User: A glutamine on one helix of this target, a bacterial DUF4259 domain-containing protein, meets several residues of my nanobody at once. What surrounds it?

Target: MGTWSTDPFGNDTAVDWIYALVEANDLSFIAETLQNVIDIGSDYLEVPEADEAIAAADTIARLKGNFYVKNSYTESLDQWVQNHKLTPPQALVDLAILAMNRILTEPSELLELWQDSEDFDDWAREIQDLKDRLR

Starting nanobody: QVQLVESGGGSVQAGGSLRLSCAASGYTDNISQMAWFRQAPGKGDERVAVILRTSGYTNYADSVKGRFTISQDNAKNTVYLQMNSLKPEDTALYYCASKEKGNPSRSYDNWGQGTQVTVSS

Structure prediction before any mutation:
Amino acid sequence: MGTWSTDPFGNDTAVDWIYALVEANDLSFIAETLQNVIDIGSDYLEVPEADEAIAAADTIARLKGNFYVKNSYTESLDQWVQNHKLTPPQALVDLAILAMNRILTEPSELLELWQDSEDFDDWAREIQDLKDRLR
Amino acid sequence: QVQLVESGGGSVQAGGSLRLSCAASGYTDNISQMAWFRQAPGKGDERVAVILRTSGYTNYADSVKGRFTISQDNAKNTVYLQMNSLKPEDTALYYCASKEKGNPSRSYDNWGQGTQVTVSS
Repeated sequence: MGTWSTDPFGNDTAVDWIYALVEANDLSFIAETLQNVIDIGSDYLEVPEADEAIAAADTIARLKGNFYVKNSYTESLDQWVQNHKLTPPQALVDLAILAMNRILTEPSELLELWQDSEDFDDWAREIQDLKDRLR
Repeated sequence: QVQLVESGGGSVQAGGSLRLSCAASGYTDNISQMAWFRQAPGKGDERVAVILRTSGYTNYADSVKGRFTISQDNAKNTVYLQMNSLKPEDTALYYCASKEKGNPSRSYDNWGQGTQVTVSS
């Protein structure tokens, strides 16, 4: 179980998050996921909460039609998006951007791990791209 | 520990309005969301409304959308359910629930005792 790429669904935590999402019929699970990051406040933000929030933010972008990539890992997510065609309200979009900014701010375990990696610039660019796709 | 106490239930004629309150006490800083559930005779539990405490995000069951409004007053640690255009099928025991920060499950951590709402034709 791990991480194999810098994209939002390039890790086991994000892919497992999809299993919970596809049971939902509204946006409350997505909102709850993003709020978990905000509720950390200034405390240490751990990887699972950050990875799930990135997945949730990318799902909002997909609901808006602004997806990054479709592949075998996102197949059930993309079907859920097609079947539910929910419109994310601006408040949810704003929450997603706030959560992405929190992930990029110390203390953040995910930020620290990528900063120590050859792939940091790629990961940071993908988070900025995600924020752009949310707007 | 969080304690939840509902109030505002009662009897009303169809088309009427009621406002329910759920006062939270104890370790209320740990609450991430509050919800209203109802249980009608012979039916299962239904979550009618939810509010996320920090963001203010709300969602409603289709059966009440447009008629019920959840709101919060965080200074008083209280959530409200404004119920308008009430119908006989809204007759139920209404109870609130709270979920703590960091709880990943679909289950709520704290439950109130409930307040009865009866809507007559």

Reply: That is target Q35, numbering each chain sequentially rather than by an antibody scheme. The site around it combines acidic D26, E32 and D39 with nonpolar L27, A31 and L95. The binder's CDR2 covers the nonpolar patch, while its R47 and K99 form salt bridges with target D26 and E32, respectively. Every structure and effect on binding here comes from computation, not experiment.

User: Does L52I+S55P+N103E in the binder favour binding or disfavour it?

Reply: Binder L52 rests against target A31 and Q35, S55 hydrogen-bonds to Q35 and touches L95, and N103 in CDR3 grazes E32. The mutant is predicted to disfavour binding and has no reliable pose. Proline may distort CDR2, but the three changes cannot be judged separately.

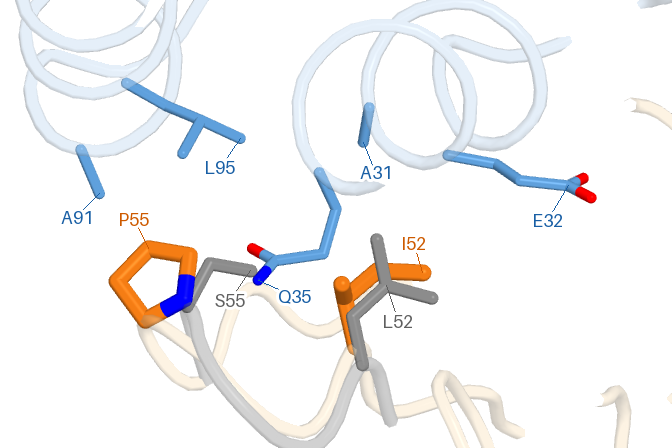
L52I and S55P near target A31, Q35 and L95, with old side chains gray, new ones orange and target residues blue. Dashes in these pictures mark polar contacts in a single prediction; only those that persist from model to model count as bonds in the text.

User: If the binder carried S55T, would its binding get stronger?

Reply: Binder S55 bonds to target Q35 through both backbone and side chain, and lies against L95. No, binding is predicted to weaken instead. No dependable pose emerges, but threonine keeps the hydroxyl, so its extra methyl may crowd this spot.

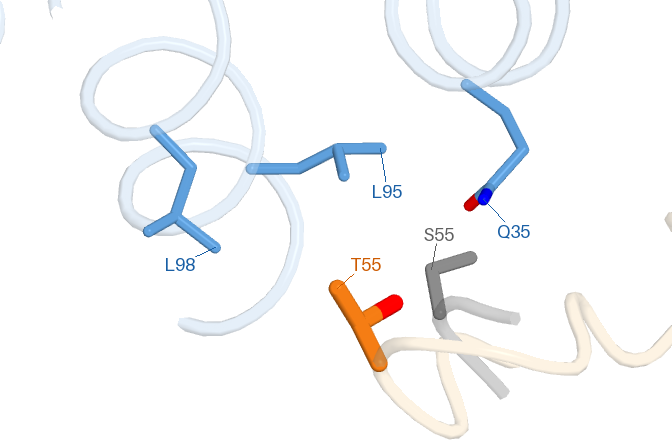
S55T beside target Q35, L95 and L98.

User: After N59R, how well does this binder bind?

Reply: N59, in CDR2, leans on target D26. The mutant probably binds less well than before, according to the prediction. Arginine beside aspartate sounds attractive, but without a trustworthy pose, the contacts cannot explain the loss.

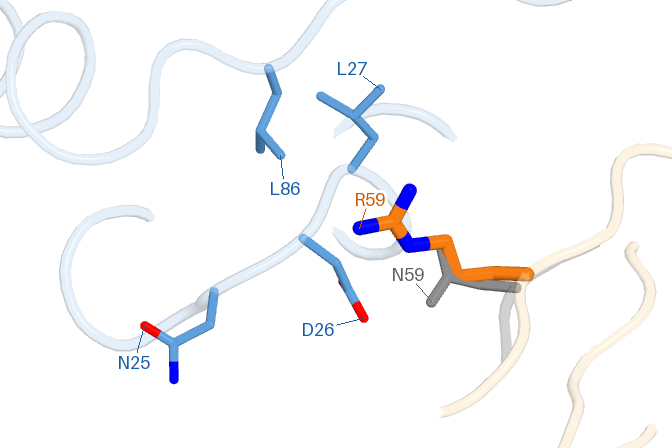
N59R beside target N25, D26 and L27.

User: What's S32E likely to do to binding?

Reply: Binder S32, in CDR1, makes a backbone hydrogen bond to target Q35. The change is predicted to diminish binding. The binder's placement becomes uncertain, perhaps because a longer, negative side chain sits poorly near target E32 and D39.

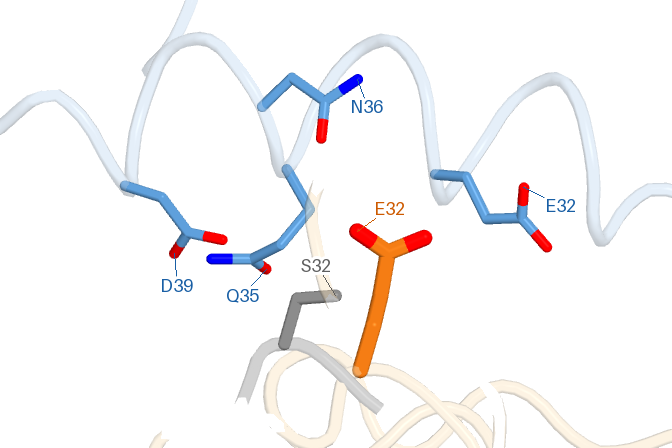
Binder S32E among target E32, Q35, N36 and D39.

User: Describe the binding consequence of L52T.

Reply: For a change to the CDR2 leucine covering target A31 and Q35, the predicted word is decline. The mutant finds no convincing pose. Threonine is shorter and more polar, and may leave that patch poorly covered.

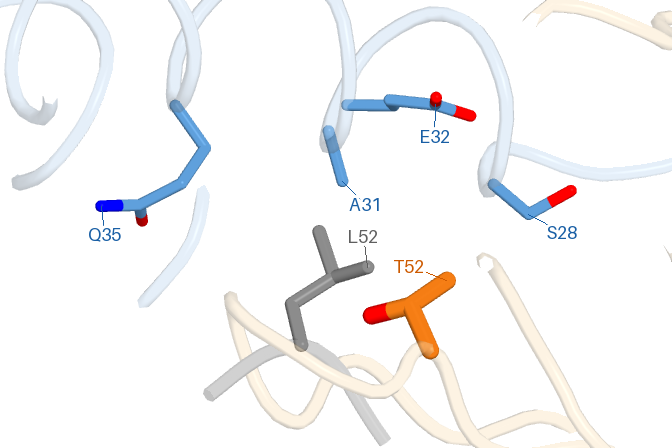
L52T with target S28, A31, E32 and Q35.

User: Does S32R+L52I+S105N strengthen or weaken the complex?

Reply: Binder S32 bonds through its backbone to target Q35, L52 sits on A31 and Q35, and S105 in CDR3 just brushes E32. The combination weakens the modelled complex and leaves its geometry unresolved. Added positive charge evidently guarantees nothing on this acidic surface, though no single change can be blamed.

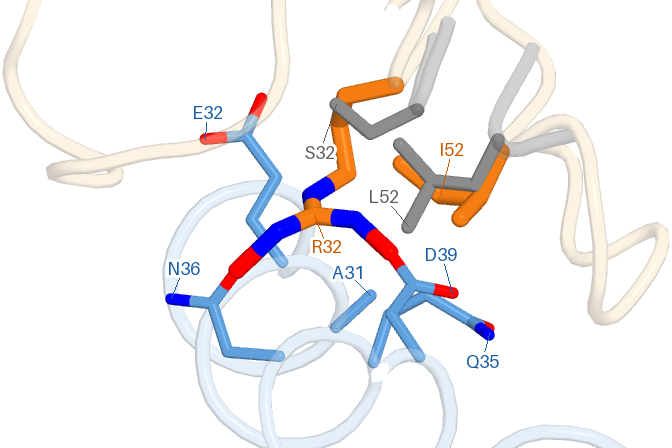
S32R and L52I near target A31, E32, Q35 and D39.

User: Does T54V favour binding or disfavour it?

Reply: T54, in CDR2, presses against target Q35, bonds to it through the backbone, and also hydrogen-bonds to D39. Valine is predicted to disfavour binding, so the starting nanobody remains the best design so far. There is no firm pose to inspect, but valine has threonine's shape without its hydroxyl, suggesting that the polar group matters.

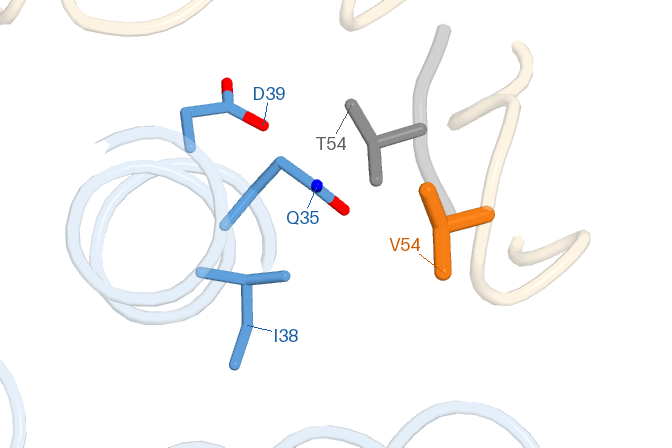
T54V beside target Q35, I38 and D39.

User: If the binder carried S55A+K99R+P104R, would its binding get stronger?

Reply: Binder S55 contacts target Q35 and L95. In CDR3, K99 pairs with target E32, while P104 has no lasting contact. Yes, binding is predicted to get stronger, and this becomes the best design so far. A55 gives up the side-chain bond to Q35 but keeps the backbone bond and the L95 contact. R99 retains the E32 salt bridge, and R104 adds bridges to target E49 and E52. Those new charge pairs plausibly help, although no mutant isolates them.

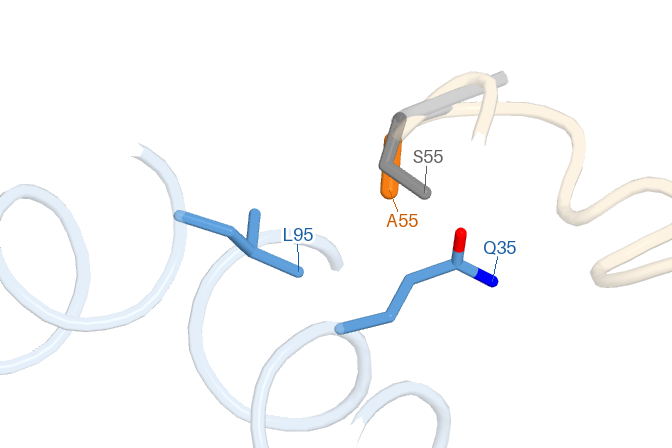
S55A beside target Q35 and L95.

User: After Y57I on that background, how well does it bind?

Reply: Y57, in CDR2, spreads across target L27, S28, A31 and P89. The mutant is expected to bind far less well than before, and its pose is unreliable. Isoleucine probably cannot cover the broad surface that an aromatic ring does.

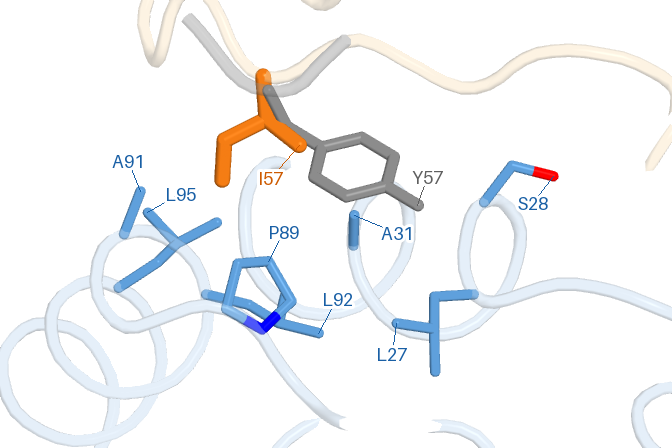
Y57I among target L27, S28, A31 and P89.

User: What's L52N+A55I+N59I likely to do to binding?

Reply: Binder L52 now touches target A31, E32 and Q35, A55 meets Q35 and L95, and N59 hydrogen-bonds to D26. The prediction is greatly diminished binding, with no settled pose. The mutant puts an amide at a packing position, enlarges a small residue and removes a hydrogen-bonding group, any of which could hurt.

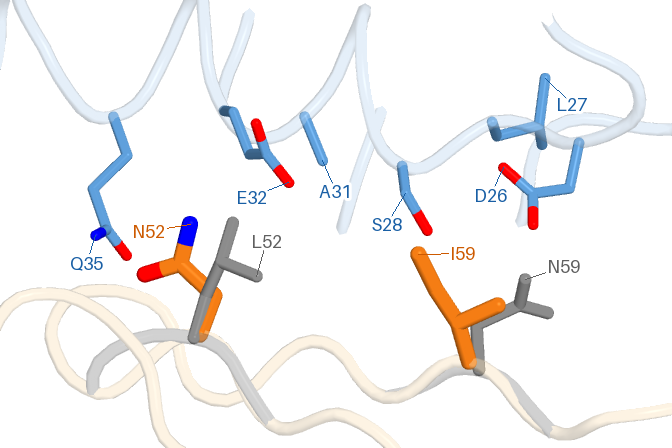
N59I and L52N, laid onto the earlier design's pose, near target D26, A31, E32 and Q35.

User: Describe the binding consequence of R53L+T54L+A55V.

Reply: In CDR2, R53 only skims target Q35, T54 bonds to Q35 and D39, and A55 contacts Q35 and L95. The predicted word is decline. No credible pose results. Losing the hydroxyl at 54 and branching at 55 both echo earlier single changes, but their shares here are unknown.

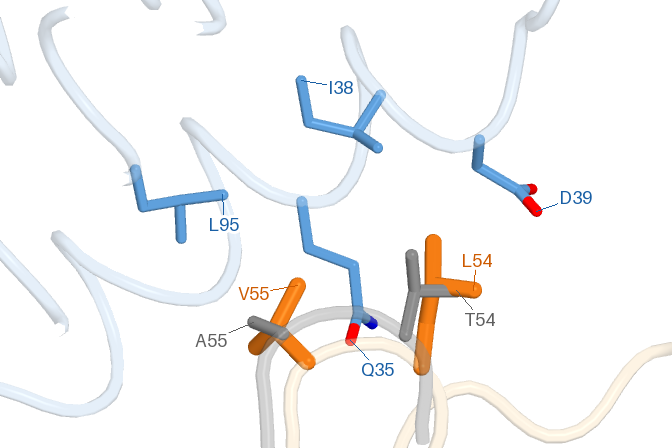
T54L and A55V with target Q35, I38, D39 and L95.

User: Does V50F strengthen or weaken the complex?

Reply: V50, in CDR2, hardly reaches target S28. Phenylalanine strengthens the modelled complex and joins the best design so far. Its ring lies against S28, probably filling space that valine leaves open. Elsewhere, binder S32 gains a hydrogen bond to target D39, R47 bridges to E32 and R104 settles against E49. Binder S32 and T54 lose their backbone bonds to Q35, and L52 loses touch with E32.

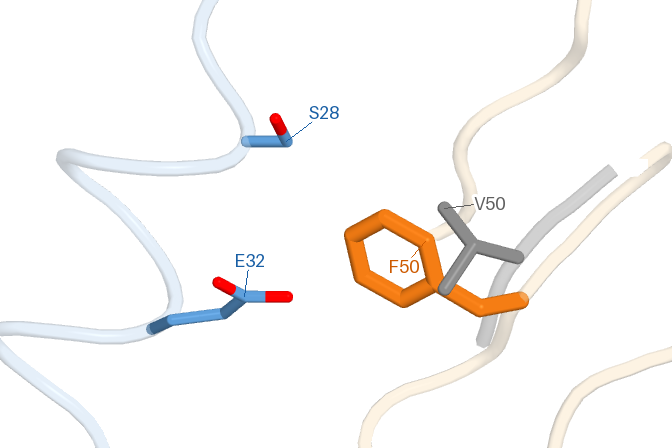
V50F beside target S28 and E32.

User: Does S32K favour binding or disfavour it?

Reply: Binder S32 now hydrogen-bonds to target D39. Lysine is predicted to disfavour binding heavily, and the binder cannot be placed with confidence. Since glutamate also fares poorly here, size may matter more than charge.

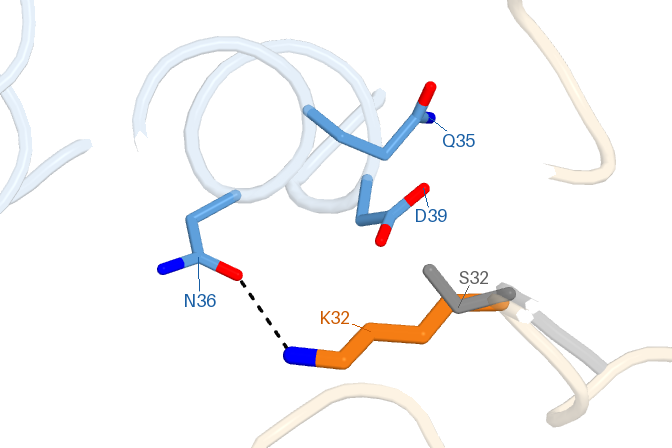
S32K near target Q35, N36 and D39.

User: If the binder carried Q33N+F50L+Y57N, would its binding get stronger?

Reply: Binder Q33 hydrogen-bonds to target E32, F50 rests on S28, and Y57 covers A31 and P89. No, predicted binding would weaken sharply instead. The pose shifts: N33 only grazes E32, L50 still meets S28, and N57 bonds to the backbone of target A91. Binder R104 and R106 lose salt bridges to E49 and E32, respectively. Removing both aromatic rings may cost packing, but the changes are not separated.

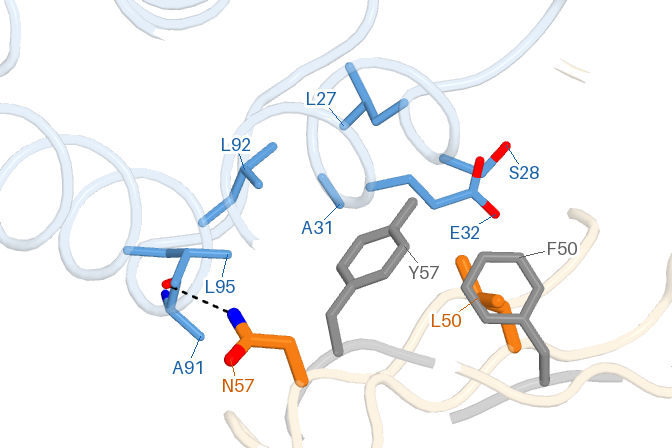
Y57N and F50L among target S28, A31, E32 and A91.

User: After S32N, how well does this binder bind?

Reply: This again replaces the serine that bonds to target D39. The mutant probably binds less well than the best design so far, by the prediction. Binder N32 and T54 make backbone bonds to target Q35 and L52 regains E32, but R47 loses its E32 bridge and R104 its packing against E49. Even modest extra bulk may nudge the binder into a poorer fit.

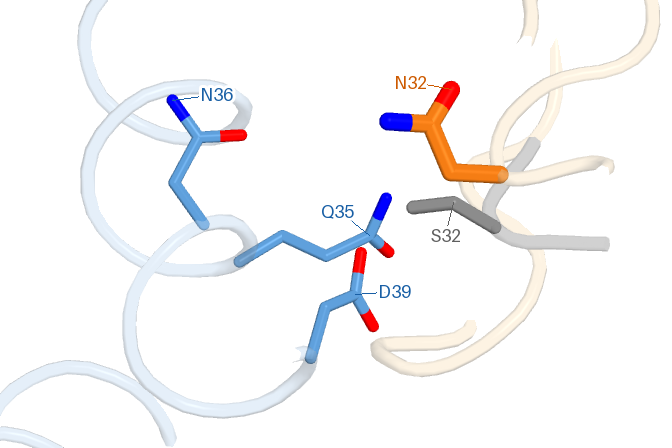
S32N near target Q35, N36 and D39.

User: What's Q33S likely to do to binding?

Reply: Q33, in CDR1, hydrogen-bonds to target E32. Serine is predicted to enhance binding greatly, and the change is kept. S33 itself scarcely reaches E32, but binder F50 now lies against that glutamate, and R47 leaves it to bridge with target D26 and bond to S28. The bond from binder S32 to D39 and the bridge from R104 to E49 disappear. A smaller side chain may let its neighbours seat better, outweighing the bonds lost.

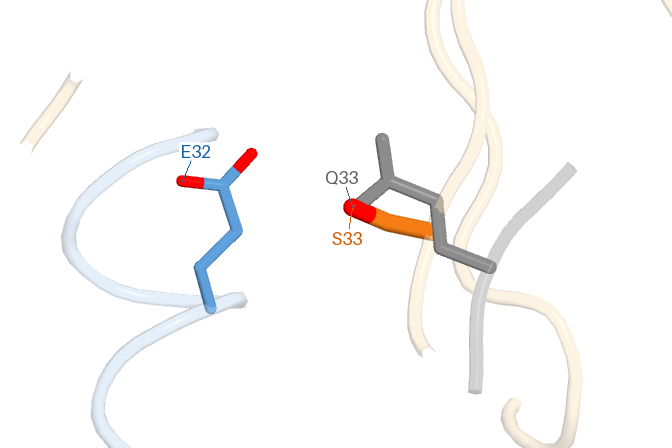
Q33S beside target E32.

User: Which design comes out best overall?

Reply: The one carrying Q33S+V50F+S55A+K99R+P104R, which has a confidently modelled interface and is predicted to bind far better than the start.

Final nanobody: QVQLVESGGGSVQAGGSLRLSCAASGYTDNISSMAWFRQAPGKGDERVAFILRTAGYTNYADSVKGRFTISQDNAKNTVYLQMNSLKPEDTALYYCASREKGNRSRSYDNWGQGTQVTVSS

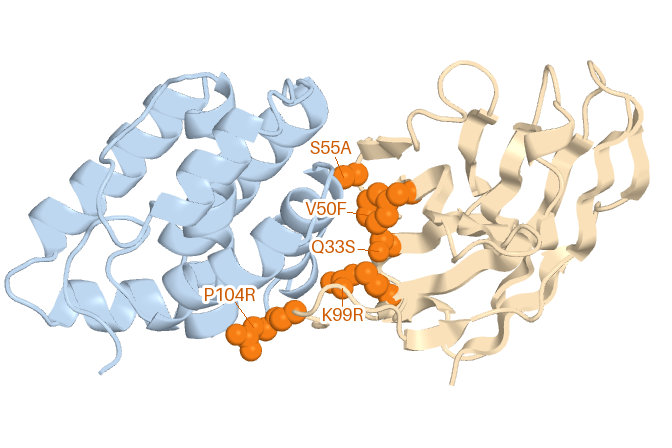
The whole final complex, with the target pale blue, the binder pale orange and side chains that differ from the start as orange spheres.

User: What does this target want from a binder?

Reply: The predictions favour a CDR2 that fits closely against the helix running through target S28, A31, E32 and Q35. That means aromatic rings at binder 50 and 57, leucine at 52, a threonine at 54 that can hydrogen-bond, and a small residue at 55 against target L95.

Around that core, they favour basic side chains placed at the target's acids: binder R47 at D26, R99 at E32, K101 against D39, and R104 at E49 and E52. Binder N59 also touches D26, the backbone of G102 and N103 bonds to target N36, and R106 lies across target A20, E23, A24 and F29. In CDR1, serine does best among the residues tried at 32 and 33.

They argue against larger residues at binder 32, branched ones at 55, shorter polar ones at 52, arginine at 59, and losing either the hydroxyl at 54 or the ring at 57.